Mutating an antibody Fv against a SnoaL-like protein

The target was a SnoaL-like domain-containing protein from Sphingomonadales. Its binding site spanned helices, strands and neighbouring loops.

Target sequence: MSAEAALRRTAERYALGADRRDKTLWREVLADDVEITGPGFAIVGREANLGSIDHLAHAFKATRHVVHDQDVTVEGDTARGETRSTAEHRMTGPDGRDLLLVWAIRYQDCWRREGESWKFTRRALIVDWEELRPVGDVGGGAA

Starting Fv: VH: QVQLVQSGAEVKKPGASVKVSCKASGYTLVSPEDHWVRQAPGQGLEWMGYILAPLNLSKYNEKFKGKATMTSDTSASTAYMELSSLRSDDTAVYYCARASPIFLFIDYWGQGTTVTVSS VL: DIVMTQSPSTLSASVGDRVTITCKASQSIKYFLAWYQQKPGKAPKLLISDGSILPSGVPSRFSGSGSGTEFTLTISSLQPDDFATYFCQQYDEYPYTFGQGTKLEIK

The site included target D54, H55, H58 and A59 on the helical side, F41, M91, L101, W103 and E130 in strands, and P39, F60 and P94 in loops. Binder residues are marked HC (heavy chain) or LC (light chain) and numbered sequentially along each chain; unmarked residues belong to the target. All structures and binding effects were computed, not measured. Each trial mutated the best design so far, called the reference.

Trial 1 introduced HC L29W+S31N in CDR-H1, where the leucine lay against P39 and V127 and the serine hydrogen-bonded to E130. Predicted affinity was essentially unchanged. The tryptophan also reached W103, and the asparagine kept the E130 bonds and touched L132, but HC P54 lost L132. The added contacts brought no evident benefit.

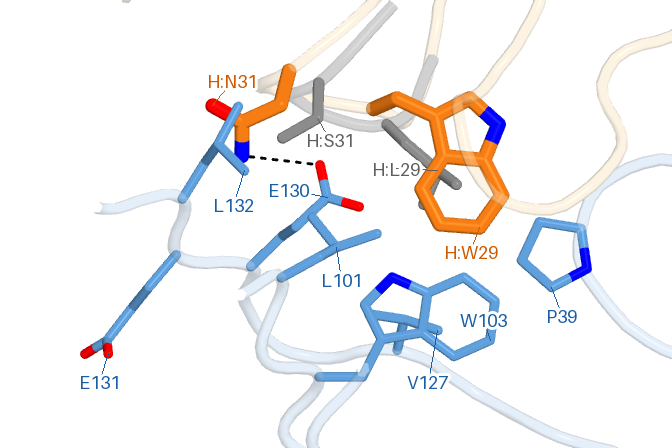
HC L29W+S31N near P39, W103 and E130, with old side chains gray, new ones orange and target residues blue. Here and below, any dashes link polar atoms that lie close in one sampled model; the text goes by what most predictions agree on, which may be fewer bonds.

Trial 2 combined HC L29S+F103G, replacing the leucine beside P39 and V127 and the CDR-H3 ring resting on F41. Predicted binding was weaker. The serine retained only V127, while the glycine made a backbone hydrogen bond to H55. Lost hydrophobic packing was the likely cost, though either mutation could have been responsible.

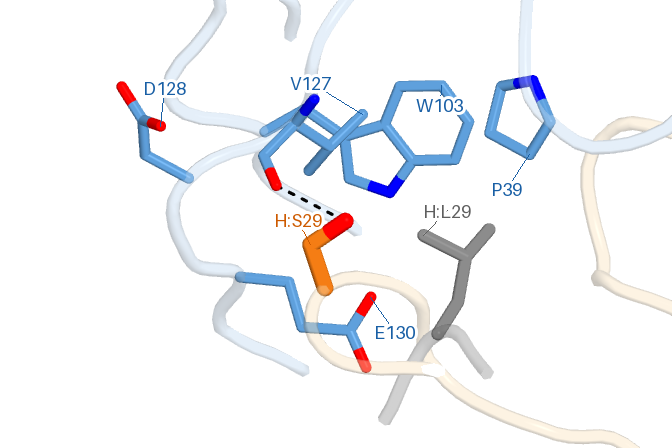
HC L29S beside target P39, W103 and V127.

Trial 3 made HC S31T, at the serine bonded to E130. The variant ranked about level with the reference. Threonine preserved the hydroxyl group and the E130 bonds, which probably explained the tolerance, although HC L29 slipped off V127.

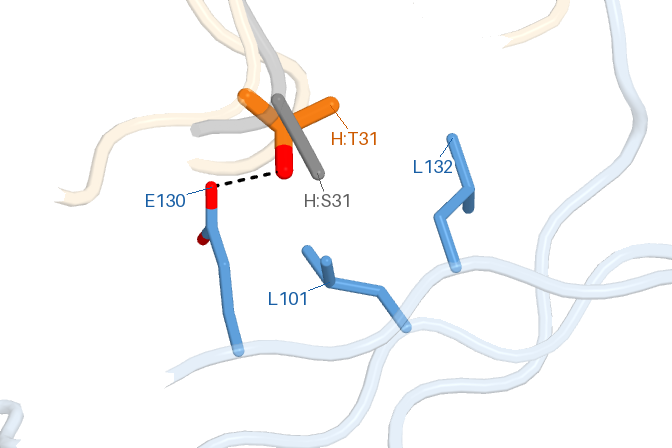
HC S31T with target L101, E130 and L132.

Trial 4 tested LC F32W in CDR-L1, where phenylalanine contacted H55 and H58. Predicted affinity increased, and the variant became the reference. Tryptophan kept both histidines and extended to D54, while HC F103 gained H55. The larger ring probably covered the helix better, outweighing the loss of the HC I102 contact with L101 and the LC D92 backbone bond to H58.

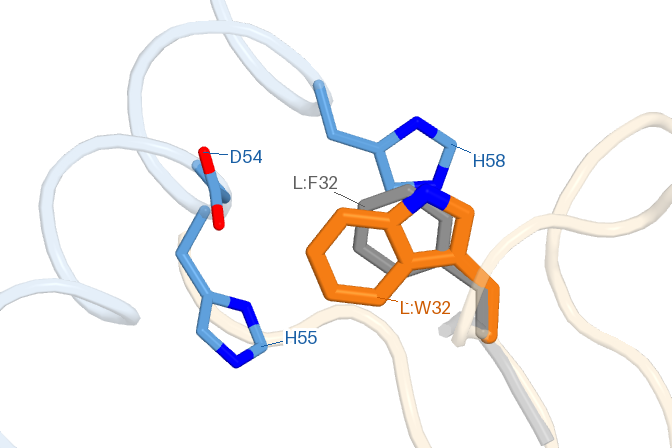
LC F32W with target D54, H55 and H58.

Trial 5 introduced HC V30H+L57R. The valine touched E130 and formed a backbone hydrogen bond with it; the CDR-H2 leucine met P94, D95 and R97. The variant ranked far lower. It could not be placed reliably on the target, so contacts offered no explanation. Repulsion between the new arginine and R97 was only one possibility.

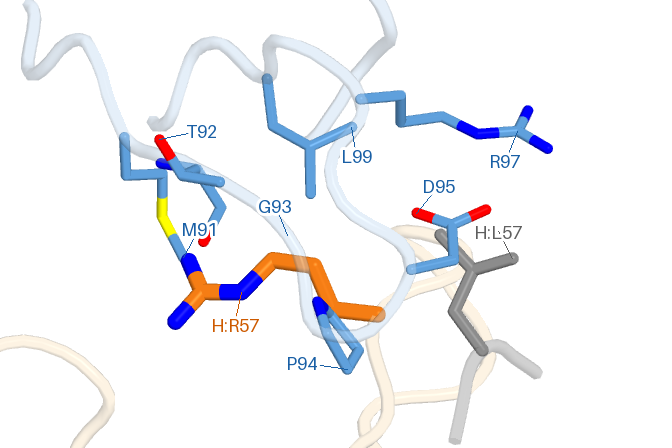
HC L57R, overlaid on the earlier design's pose, near target P94, D95 and R97.

Trial 6 paired HC V30I+I102L, changing the same valine at E130 and a CDR-H3 isoleucine lying against F60 and W103. Predicted binding was stronger, and both mutations entered the reference. HC I30 now sat against P39 and W103, whereas HC L102 only grazed H55, L56, A59, F60 and W103. LC D92 regained its bond to H58. A better hydrophobic fit was plausible, but neither mutation was tested alone.

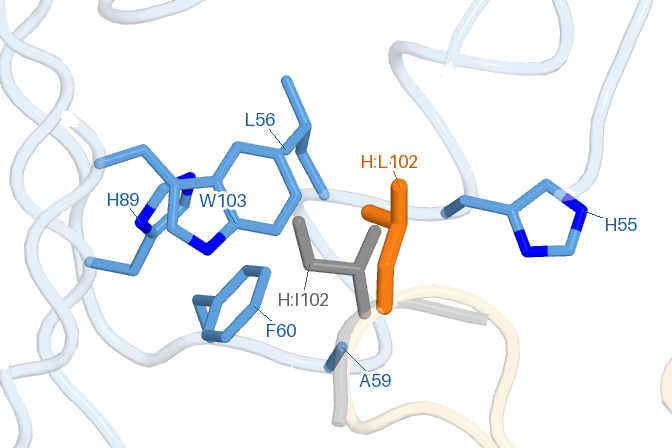
HC I102L among target H55, L56, F60 and W103.

Trial 7 combined HC L104Q + LC Y31F. The CDR-H3 leucine touched H58 and A59, and the CDR-L1 tyrosine lay against D54 and hydrogen-bonded to it. Predicted affinity held steady, and the reference was retained. Glutamine kept only A59, and phenylalanine, lacking the hydroxyl, had no lasting contact. New packing of HC P101 with F60 and HC L102 with H55 may have compensated.

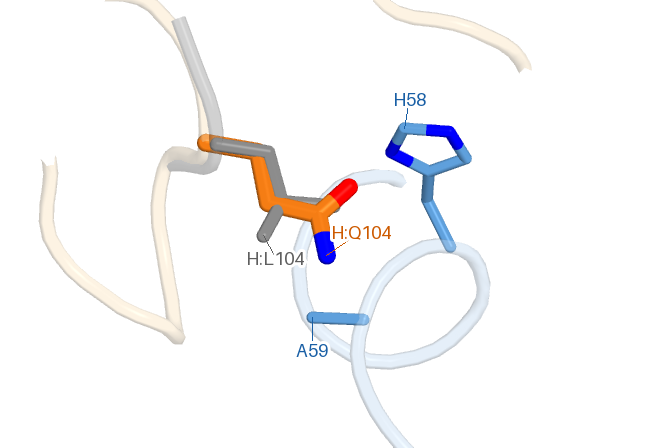
HC L104Q beside target H58 and A59.

Trial 8 made HC S58A at a CDR-H2 serine that brushed P94 and D95. The ranking was about the same. Alanine only skimmed P94, suggesting that this position contributed little.

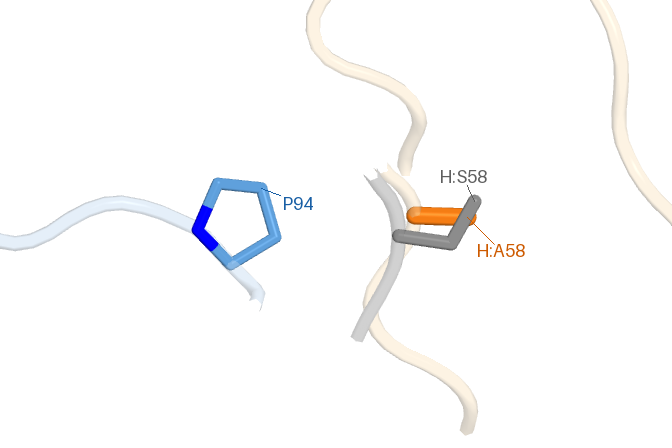
HC S58A near target P94.

Trial 9 introduced HC P101I+L104Q in CDR-H3, where the proline touched L101 and the leucine H58 and A59. This variant ranked higher and became the reference. Isoleucine reached F60 and M91 as well as L101, while glutamine again kept only A59. HC I30 gained V127, and HC S31 gained L101 and a hydrogen bond to W103. The branched isoleucine plausibly filled a hydrophobic patch better than proline, although its effect was not isolated from the glutamine's.

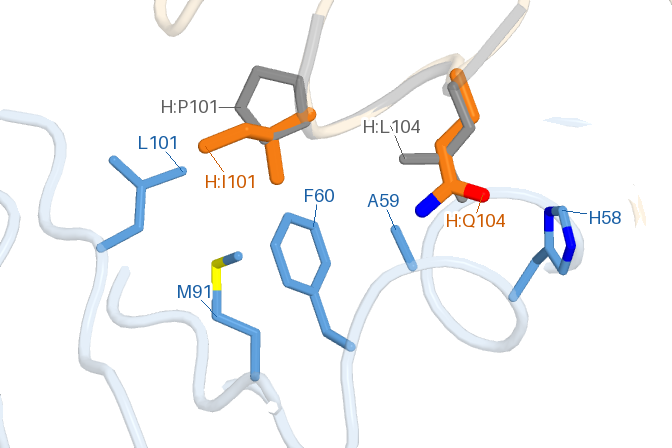
HC P101I+L104Q with target H58, A59, F60, M91 and L101.

Trial 10 repeated HC S58A on the new reference, where the serine lightly touched P94. Predicted binding was comparable. Alanine made the same marginal contact, and HC L57 lost L99 without apparent cost.

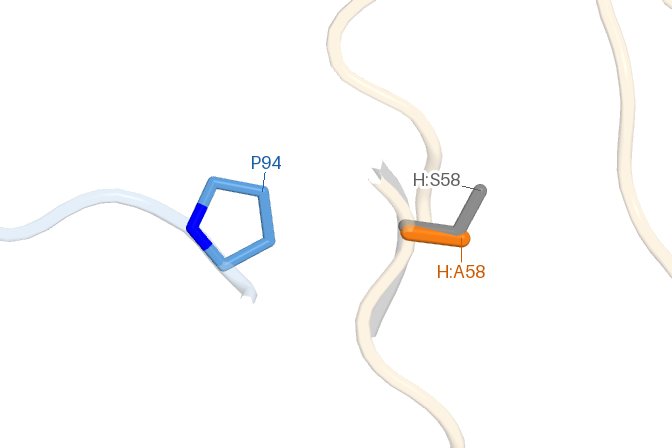
HC S58A alongside target P94.

Trial 11 tested HC S31N+F103N. The serine contacted L101 and bonded to W103 and E130, and the phenylalanine lay against F41 and H55. Predicted affinity decreased. HC N31 held no stable contact, and HC N103 scarcely reached H55. Since HC S31N had been tolerated in trial 1, suspicion fell on the missing ring, also absent in trial 2, but the serine now had more contacts to lose.

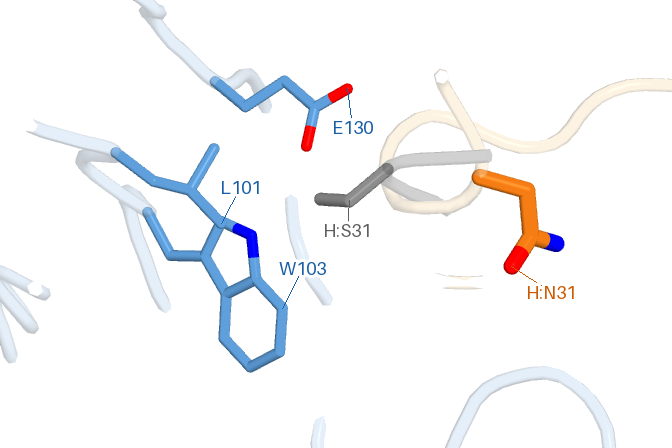
HC S31N near target L101, W103 and E130.

Trial 12 made HC Y50F+L52D at CDR-H2 residues that both rested on P94. Predicted binding was much weaker. Neither replacement stayed in contact with the target, and HC S31 lost L101 and W103. A charged aspartate was probably ill suited to the nonpolar proline ring, though losing the tyrosine hydroxyl may also have mattered.

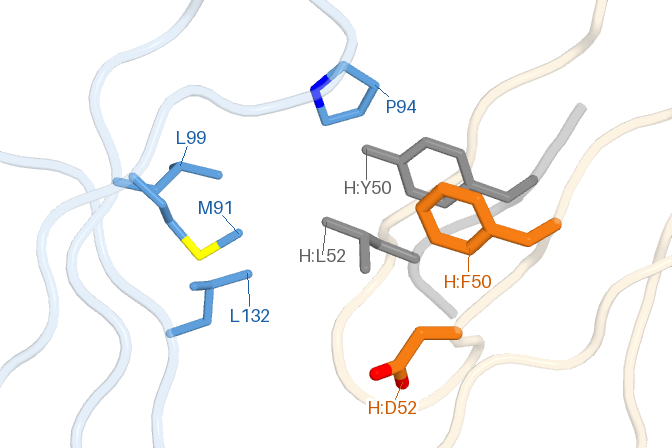
HC Y50F+L52D near target M91, P94, L99 and L132.

Trial 13 introduced HC S31Y+S58L, replacing the serine engaged with L101, W103 and E130 and the one at the edge of P94. The variant ranked lower. Tyrosine kept the backbone bond and lay along E130, E131 and L132, but gave up L101 and the side-chain hydrogen bonds. Leucine merely brushed P94 and D95, so the bulky tyrosine seemed the likelier cause.

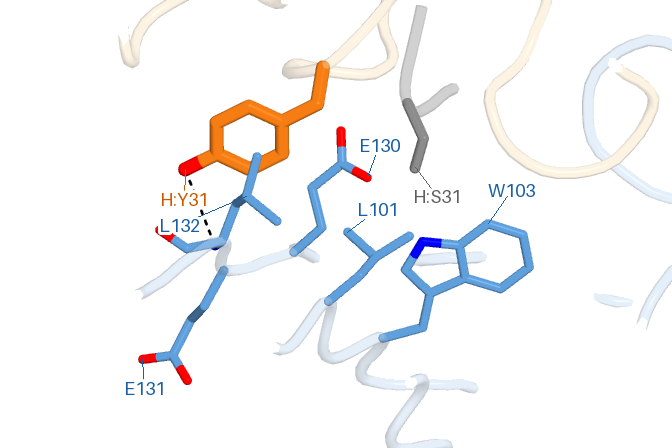
HC S31Y with target W103, E130, E131 and L132.

Trial 14 tested HC T28S at a CDR-H1 threonine with no persistent target contact. Predicted affinity showed no clear change. Serine only grazed P39, consistent with a peripheral position.

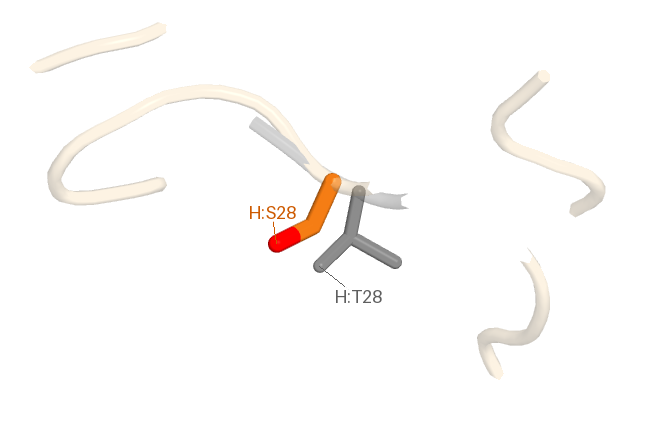
HC T28S, with no target residue close enough to be drawn.

Trial 15 combined HC S31R+L52E, changing the serine at L101, W103 and E130 and the leucine on P94. Predicted binding weakened. Arginine kept L101 and formed a salt bridge with E130, but the W103 bond and the backbone bond to E130 disappeared. Glutamate still touched P94, while HC I101 lost L101. The salt bridge apparently could not offset the lost interactions, the charge beside proline, or both.

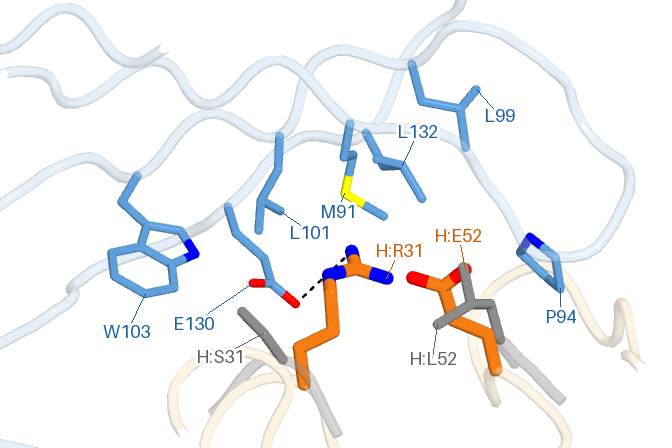
HC S31R+L52E near target P94, L101, W103 and E130.

The best design was therefore that of trial 9, carrying HC V30I+P101I+I102L+L104Q and LC F32W. It ranked far higher than the starting Fv, and its interface was predicted with confidence.

Final Fv: VH: QVQLVQSGAEVKKPGASVKVSCKASGYTLISPEDHWVRQAPGQGLEWMGYILAPLNLSKYNEKFKGKATMTSDTSASTAYMELSSLRSDDTAVYYCARASILFQFIDYWGQGTTVTVSS VL: DIVMTQSPSTLSASVGDRVTITCKASQSIKYWLAWYQQKPGKAPKLLISDGSILPSGVPSRFSGSGSGTEFTLTISSLQPDDFATYFCQQYDEYPYTFGQGTKLEIK

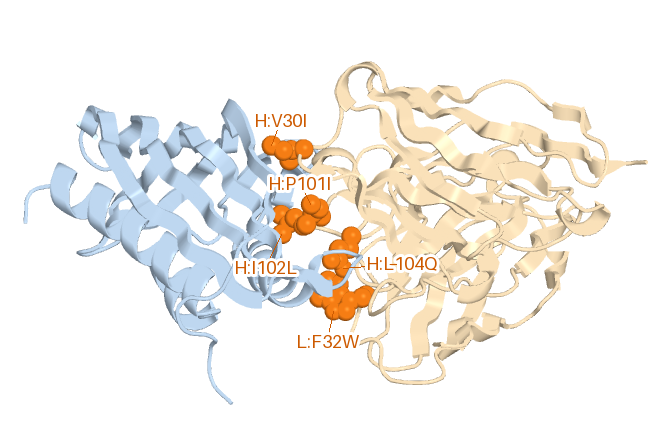
The final complex, with the target pale blue, the binder pale orange and side chains that differ from the start as orange spheres.

Overall, the predictions favored hydrophobic packing supported by well-placed hydrogen bonds. The clearest preference was for tryptophan at LC 32, across D54, H55 and H58. Aliphatic side chains were favored at HC 30 against P39 and V127, HC 101 against F60, M91 and L101, and HC 102 against H55 and L56, although each arrived with another mutation. Paired mutations also argued for keeping an aromatic ring at HC 103 against F41, a small hydroxyl residue at HC 31 for W103 and E130, and HC Y50, L52 and L57 around P94. HC 28, 58 and 104 tolerated modest changes. The predictions discouraged adding charge at HC 52, placing bulky residues at HC 31, removing the HC 103 ring, and combining HC V30H+L57R.